User: The target is the WYL domain-containing protein from Pallidibacillus.

Target sequence: MQGLLIKCAVDKKPVEIIYQSKKGTISQRTILIKKVNQQQILAYCYQKRQIRSFIIEQILAVQPVKKRFTTPA

Starting minibinder: SSRDFRAFLRYLRKFLRAIKRGKLRKAKRYAAELVSIVFGKGKGRKWYLPLSKKSRRRQVKNFFALARFLIRQLPPDQRREARRIIREIRRQ

Predicted starting complex, target first:
């Protein structure tokens, strides 16, 4: 997981996540990762339009953007 | 679509049975299929569910929370049917 997140941060690629908050609420987010450490990431959240931290262990699913895909018309 | 919903129910049953039998790696694979049905494979993308370091109990709790979240994304009539399957399998 951490290696994938670091690669997305270096490549400046948005990533889709399914995230569980401390309260247990699950949401789908689109994020642009700025920094990654051992336990959390600092990322711009497109839904909230602000920088937020995300605990890596609470990321339930991730879908990185592949370079080969084009946006559908 | 009706085809997507039938696939969702099929994988939901497999997912719940895998959890009940303690087969957490299988449950993770089925969960990836459920997420892909709900949030799309329209661009050929694959959702990745990471290995968890959490206890078995926490992993099971998170799997049920994920299932409820995915069901909430369905139309209301489909939600009722999917929730019935959860009740059915937990009773067994």
């Amino acid at each position: 997981m951490q290696g994938l997140l670091i690669k997305c941060a270096v490549d400046k690629k948005p990533v889709e996540i399914i995230y569980q908050s401390k309260k247990g609420t699950i949401s789908q987010r689109t994020i642009l990762i700025k920094k990654v450490n051992q336990q959390q990431i600092l990322a711009y959240c497109y839904q909230k339009r602000q920088i937020r931290s995300f605990i890596i262990e609470q990321i339930l699913a991730v879908q990185p953007v592949k370079k080969r895909f084009t946006t559908p018309a | 679509s009706s085809r997507d919903f039938r696939a969702f129910l099929r994988y939901l049953r497999k997912f719940l049975r895998a959890i009940k039998r303690g087969k957490l790696r299988k449950a993770k694979r089925y969960a990836a299929e459920l997420v892909s049905i709900v949030f799309g494979k329209g661009k050929g993308r694959k959702w990745y569910l990471p290995l968890s370091k959490k206890s078995r109990r926490r992993q099971v709790k998170n799997f049920f929370a994920l299932a409820r979240f995915l069901i909430r994304q369905l139309p209301p009539d489909q939600r009722r049917e999917a929730r019935r399957i959860i009740r059915e399998i937990r009773r067994q």

Expert: All structures and outcomes here are computed predictions, so real binding may differ.

User: Does K43N undermine what the starting design does well?

Expert: No, it is predicted to build on it, and becomes the running best. In the binder's loop, K43 only grazes target F69, whereas the shorter, neutral asparagine rests against target V65, perhaps a more comfortable fit.

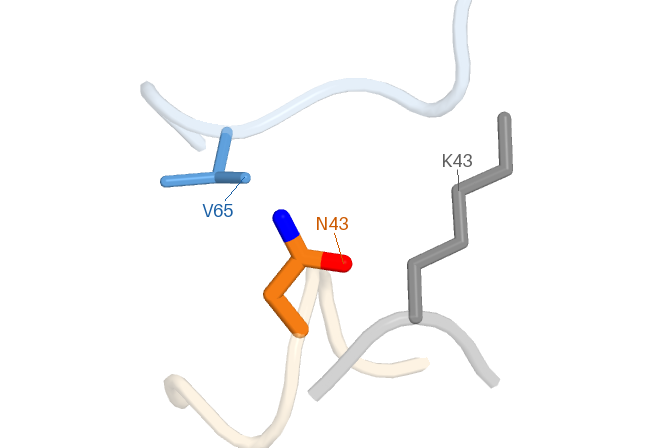
K43N near target V65, with the old binder overlaid on the new pose: old side chain gray, new one orange, target residues blue. Only one of the repeated predictions is pictured each time, with dashes for its possible hydrogen bonds; the text goes by what most predictions agree on, which may be fewer bonds.

User: With Y48W, does the binder become less sticky?

Expert: Yes, far less sticky in the prediction. This loop position keeps its backbone hydrogen bond to target V62, but binder K53 and K54 lose theirs to target E57. The larger ring may displace the loop.

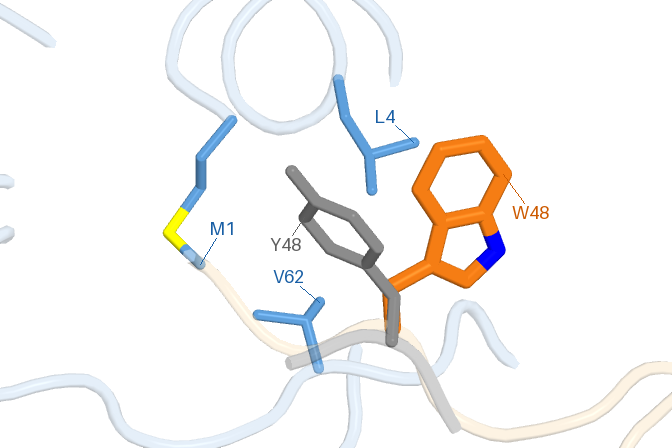
Y48W with target M1, L4 and V62.

User: State how L66V+F69W alters the interaction.

Expert: The predicted interaction is greatly diminished. In helix 3, L66 and F69 both lie against target I18, and F69 also covers target I26 and S27. The variant cannot be placed reliably, so neither replacement can be singled out.

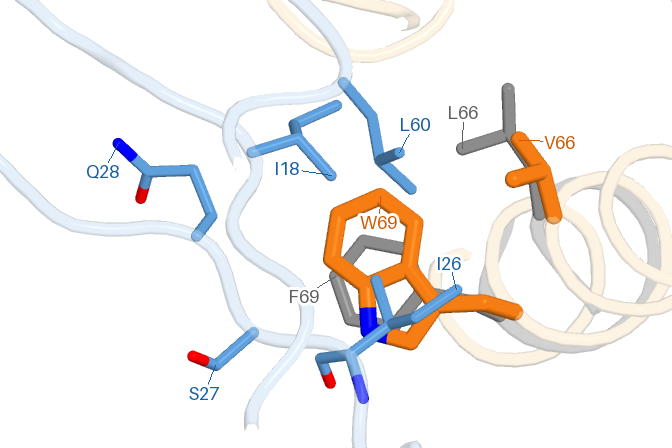
L66V+F69W overlaid on the earlier pose, with target I18, I26, S27, Q28 and L60.

User: Does R45S+P50W undermine the running best?

Expert: Yes, it is predicted to. In the loop, S45 keeps the backbone bond to target Q63 and adds a bond to target P64. W50 extends proline's contact with target M1 to L4, A61 and V62. However, the bonds to target E57 go, as does binder F69's contact with target I18.

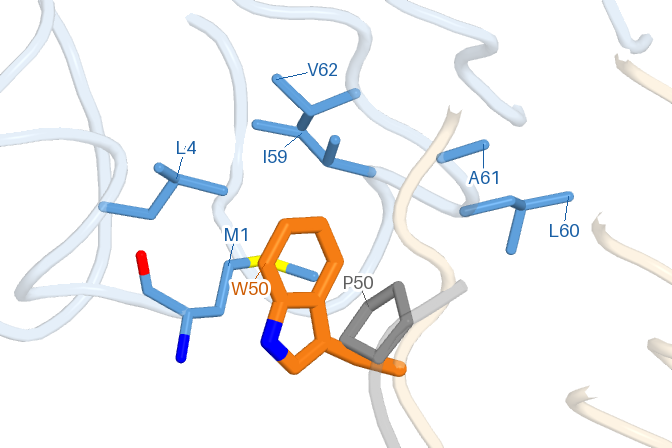
P50W with target M1, L4 and I59 through V62.

User: Is the binder less sticky with Y48K+A65I?

Expert: Yes, far less, by prediction. K48 keeps the backbone bond to target V62, and I65 in helix 3 leans on target I26, which alanine hardly reaches. Binder K53 and K54 again release target E57, though either replacement could be responsible.

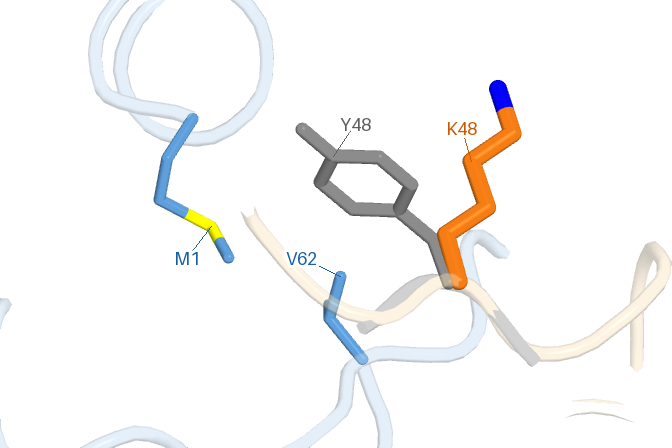
Y48K with target M1 and V62.

User: How does F69L alter the interaction?

Expert: It is predicted to diminish it greatly, leaving no dependable pose. Leucine is hydrophobic too, but probably cannot match the flat phenyl ring's coverage of target I18, I26 and S27.

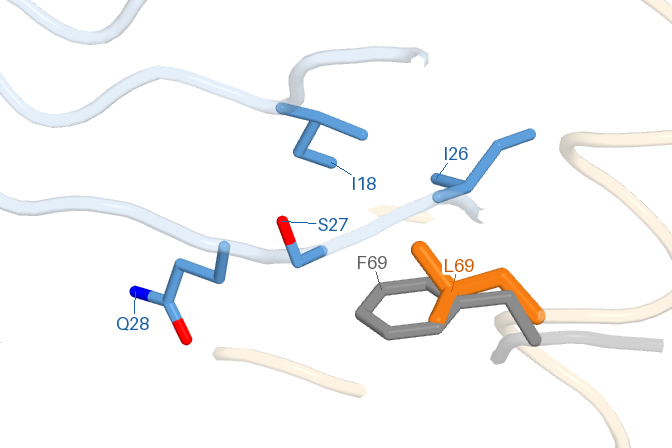
F69L with target I18, I26, S27 and Q28.

User: Does L49V+L51S undermine the running best?

Expert: No, the pair is predicted to build on it and is carried forward. L49 presses on target A61, while V49 only brushes L60 and A61. Position 51 has no lasting target contact either way. Binder Y48 gains packing on target V62, and K54 gains bonds to target E57 and Q58, so smaller side chains may let the loop settle better.

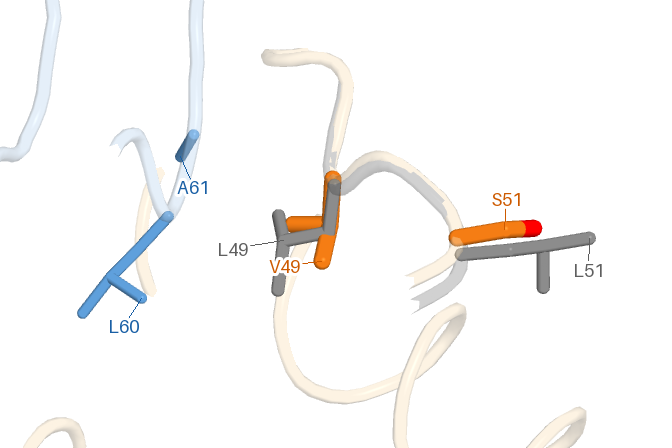
L49V+L51S with target L60 and A61.

User: Does N43K+V49L make the binder less sticky?

Expert: Yes, it is predicted to be less sticky. K43 only skims target K66, against which N43 now rests. L49 regains target A61, but binder K54 loses its new bonds. Keeping S51 while reversing these two replacements does not preserve the gain.

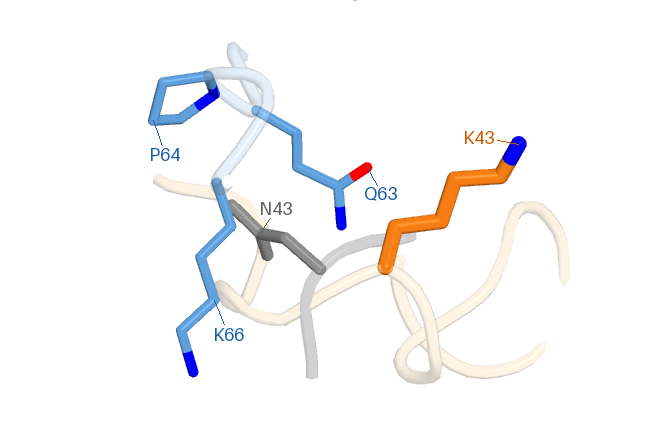
N43K with target Q63, P64 and K66.

User: State how Y48W alters the interaction on this running best.

Expert: The modelled interaction is diminished. Tryptophan keeps tyrosine's contacts with target M1 and V62 and adds L4, but binder K54 loses bonds to target E57 and Q58. Again, bulk here seems to disturb the loop farther along.

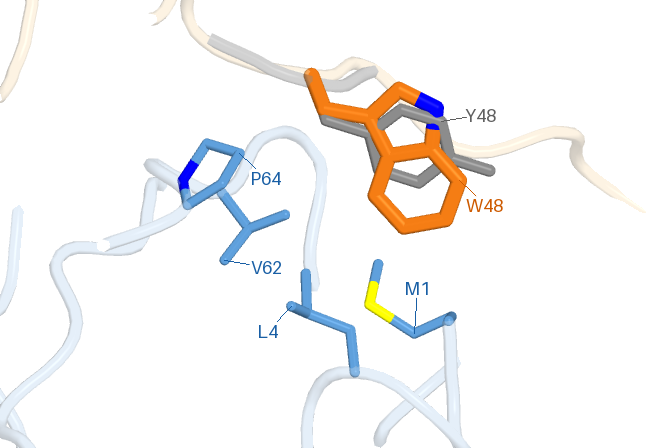
Y48W with target M1, L4, V62 and P64.

User: Does F39Y+F69Y undermine the running best?

Expert: Yes, according to the prediction. Both rings keep their target partners: I18 and Q28 for position 39 in helix 2, and I18, I26 and S27 for position 69. Yet binder V35 leaves target I18, and K54 loses bonds to target E57. An added hydroxyl may shift the binder on this largely nonpolar patch.

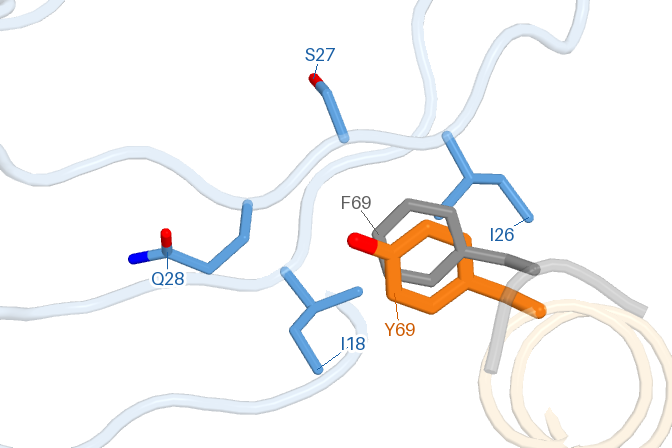
F69Y with target I18, I26, S27 and Q28.

User: With F39I+N43S, is the binder less sticky?

Expert: No, it is predicted to be about equally sticky, so the running best stays. I39 scarcely reaches target I18 and Q28, while S43 trades packing on target K66 for a backbone bond to it. Gains and losses may cancel.

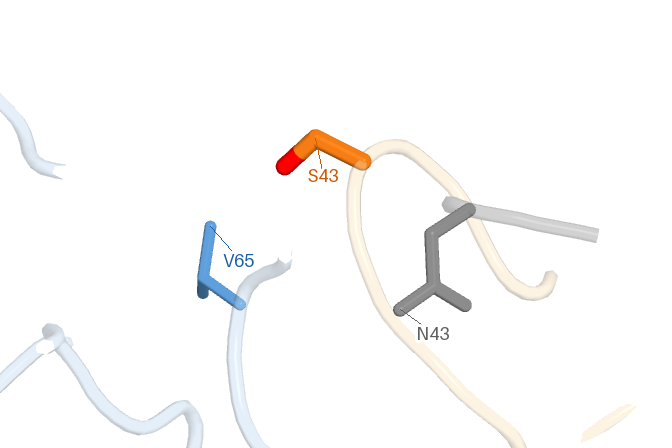
N43S near target V65, with the old binder overlaid on the new pose.

User: How does Y48E+S52F alter the interaction?

Expert: The predicted interaction is diminished. E48 keeps its backbone bond but stops packing on target M1 and V62. In the same loop, F52 swaps serine's hydrogen bond to target E57 for contact with L60, and binder K53 and K54 also lose bonds to E57.

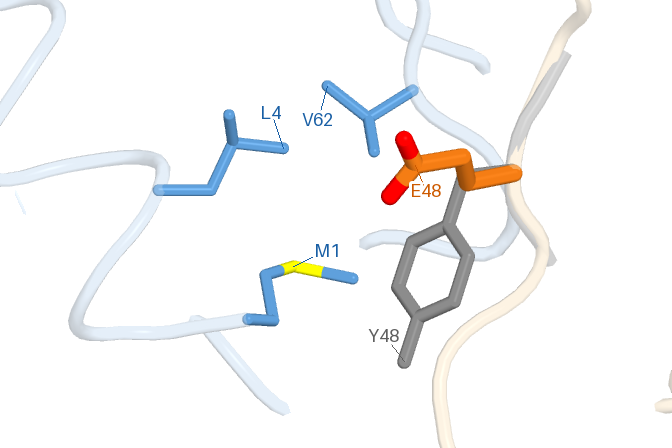
Y48E with target M1, L4 and V62.

User: Does P50R undermine the running best?

Expert: Yes, it is expected to. Arginine keeps target M1, adds I56 and L60, and forms a backbone bond with L60. But binder S52, K53 and K54 each lose a bond to target E57. The compact, rigid proline may help aim that stretch.

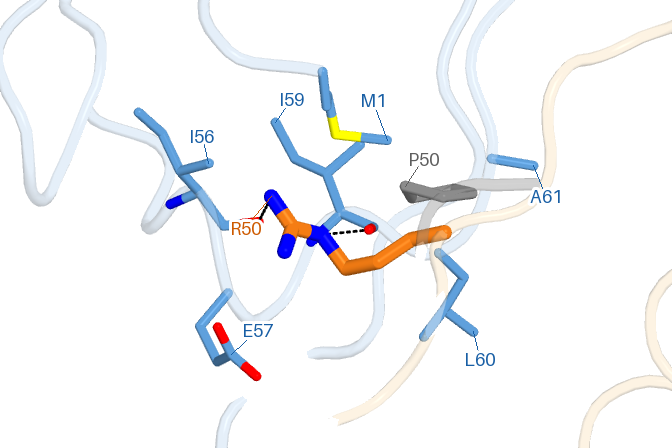
P50R with target M1, I56, E57, I59, L60 and A61.

User: Is the binder less sticky with N43S+F69L?

Expert: Yes, far less in the prediction. S43 contacts target V65 and K66, but L69 holds only target I26, giving up I18 and S27. Leucine is the likelier cause, given its result alone in round 6.

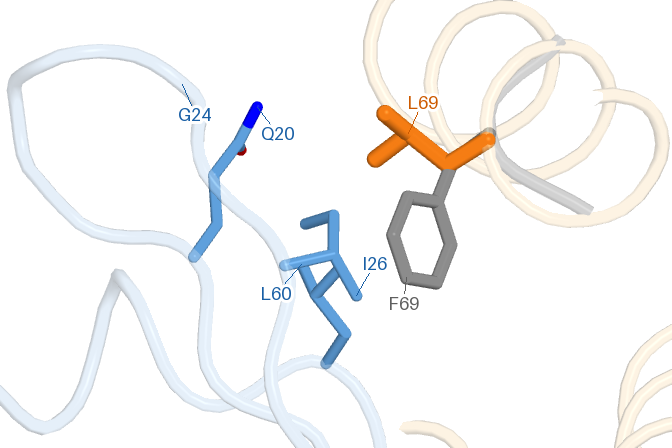
F69L with target Q20, G24, I26 and L60, the old binder overlaid on the new pose.

User: State how Y48M alters the interaction.

Expert: It leaves the predicted interaction about the same and is not carried forward. The backbone bond to target V62 survives, though packing on target M1 and V62 goes, along with a bond from binder K54 to target E57. The ring appears dispensable, but the contacts do not explain why methionine is tolerated.

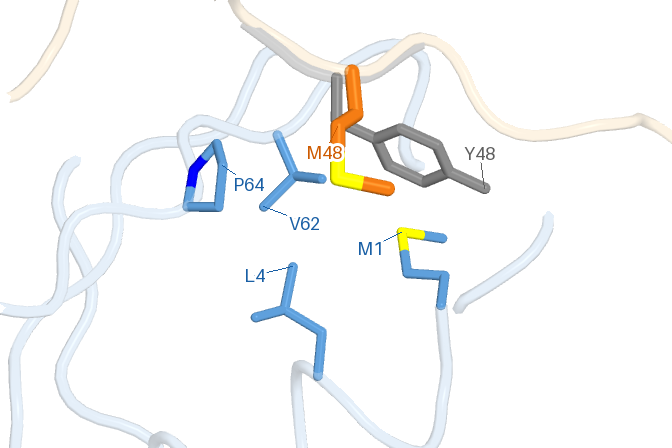
Y48M with target M1, L4, V62 and P64.

User: Does N62S+A65D undermine the running best?

Expert: No, it is predicted to build on it and takes its place. In helix 3, N62 and A65 hardly reach target Q20, whereas S62 and D65 both hydrogen-bond to it. Their oxygens suit glutamine's amide, which may outweigh the bonds binder K54 loses to target Q58 and the E57 backbone. Neither replacement is tried alone.

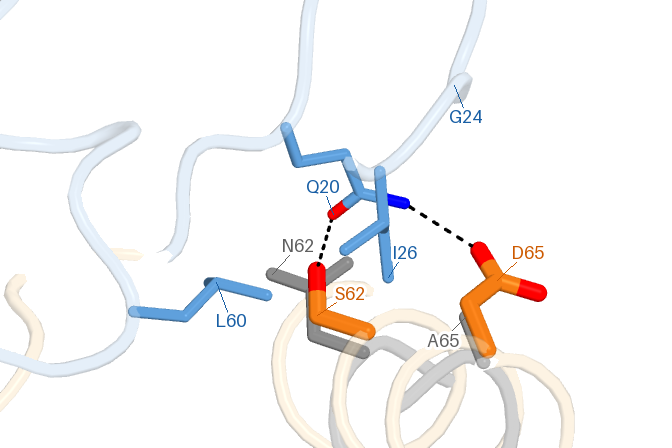
N62S+A65D with target Q20, G24, I26 and L60.

User: Does V35P+K41Y make the binder less sticky?

Expert: Yes, less sticky by prediction. V35 rests on target A61, while P35 only grazes I18 and A61. In the loop, Y41 loses lysine's faint contact with target Q63. Bonds to target E57 and Q20 also go, possibly because proline distorts helix 2.

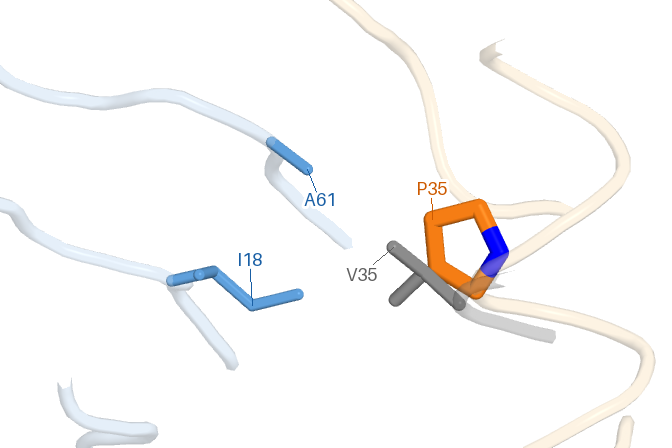
V35P with target I18 and A61.

User: Which design is best overall?

Expert: The round 16 design, carrying K43N+L49V+L51S+N62S+A65D. It is predicted to bind far better than the start, with a confidently modelled interface.

Its sequence: SSRDFRAFLRYLRKFLRAIKRGKLRKAKRYAAELVSIVFGKGNGRKWYVPSSKKSRRRQVKSFFDLARFLIRQLPPDQRREARRIIREIRRQ

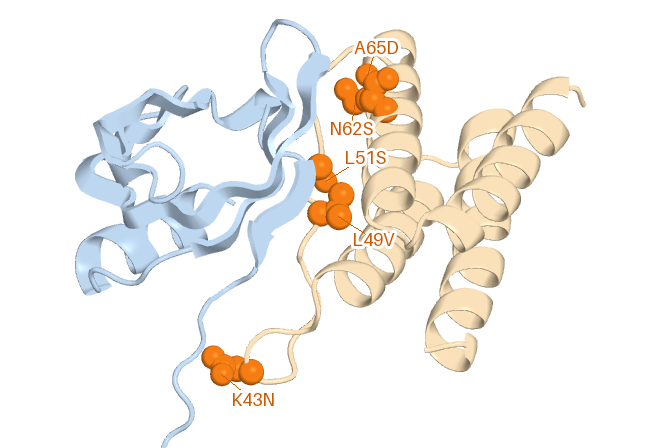
The final complex, with the target pale blue, the binder pale orange and side chains that differ from the start as orange spheres.

User: What does this target want from a binder?

Expert: The predictions favor a hydrophobic core with polar anchors around it. Binder F69 covers target I18, I26 and S27, and is best left as phenylalanine. Binder W47, never varied, spans target E16 to I18 and A61 to Q63, with V35, F39 and L66 adding nonpolar contacts.

Binder position 48 bonds to target V62 through its backbone and accepts tyrosine or methionine. Elsewhere in the loop, the predictions favor N43, P50 and the smaller V49 and S51 together, with S52, K53 and K54 bonding to target E57. Short hydrogen-bonding side chains at binder 62 and 65 suit target Q20.

They disfavor leucine at binder position 69, tryptophan at 48 and arginine at 50. Variants with charge at 48, proline at 35, or tyrosine or tryptophan at 69 also fare worse, though only in paired replacements. Extra local contacts often fail to pay when the loop loses its hold on target E57.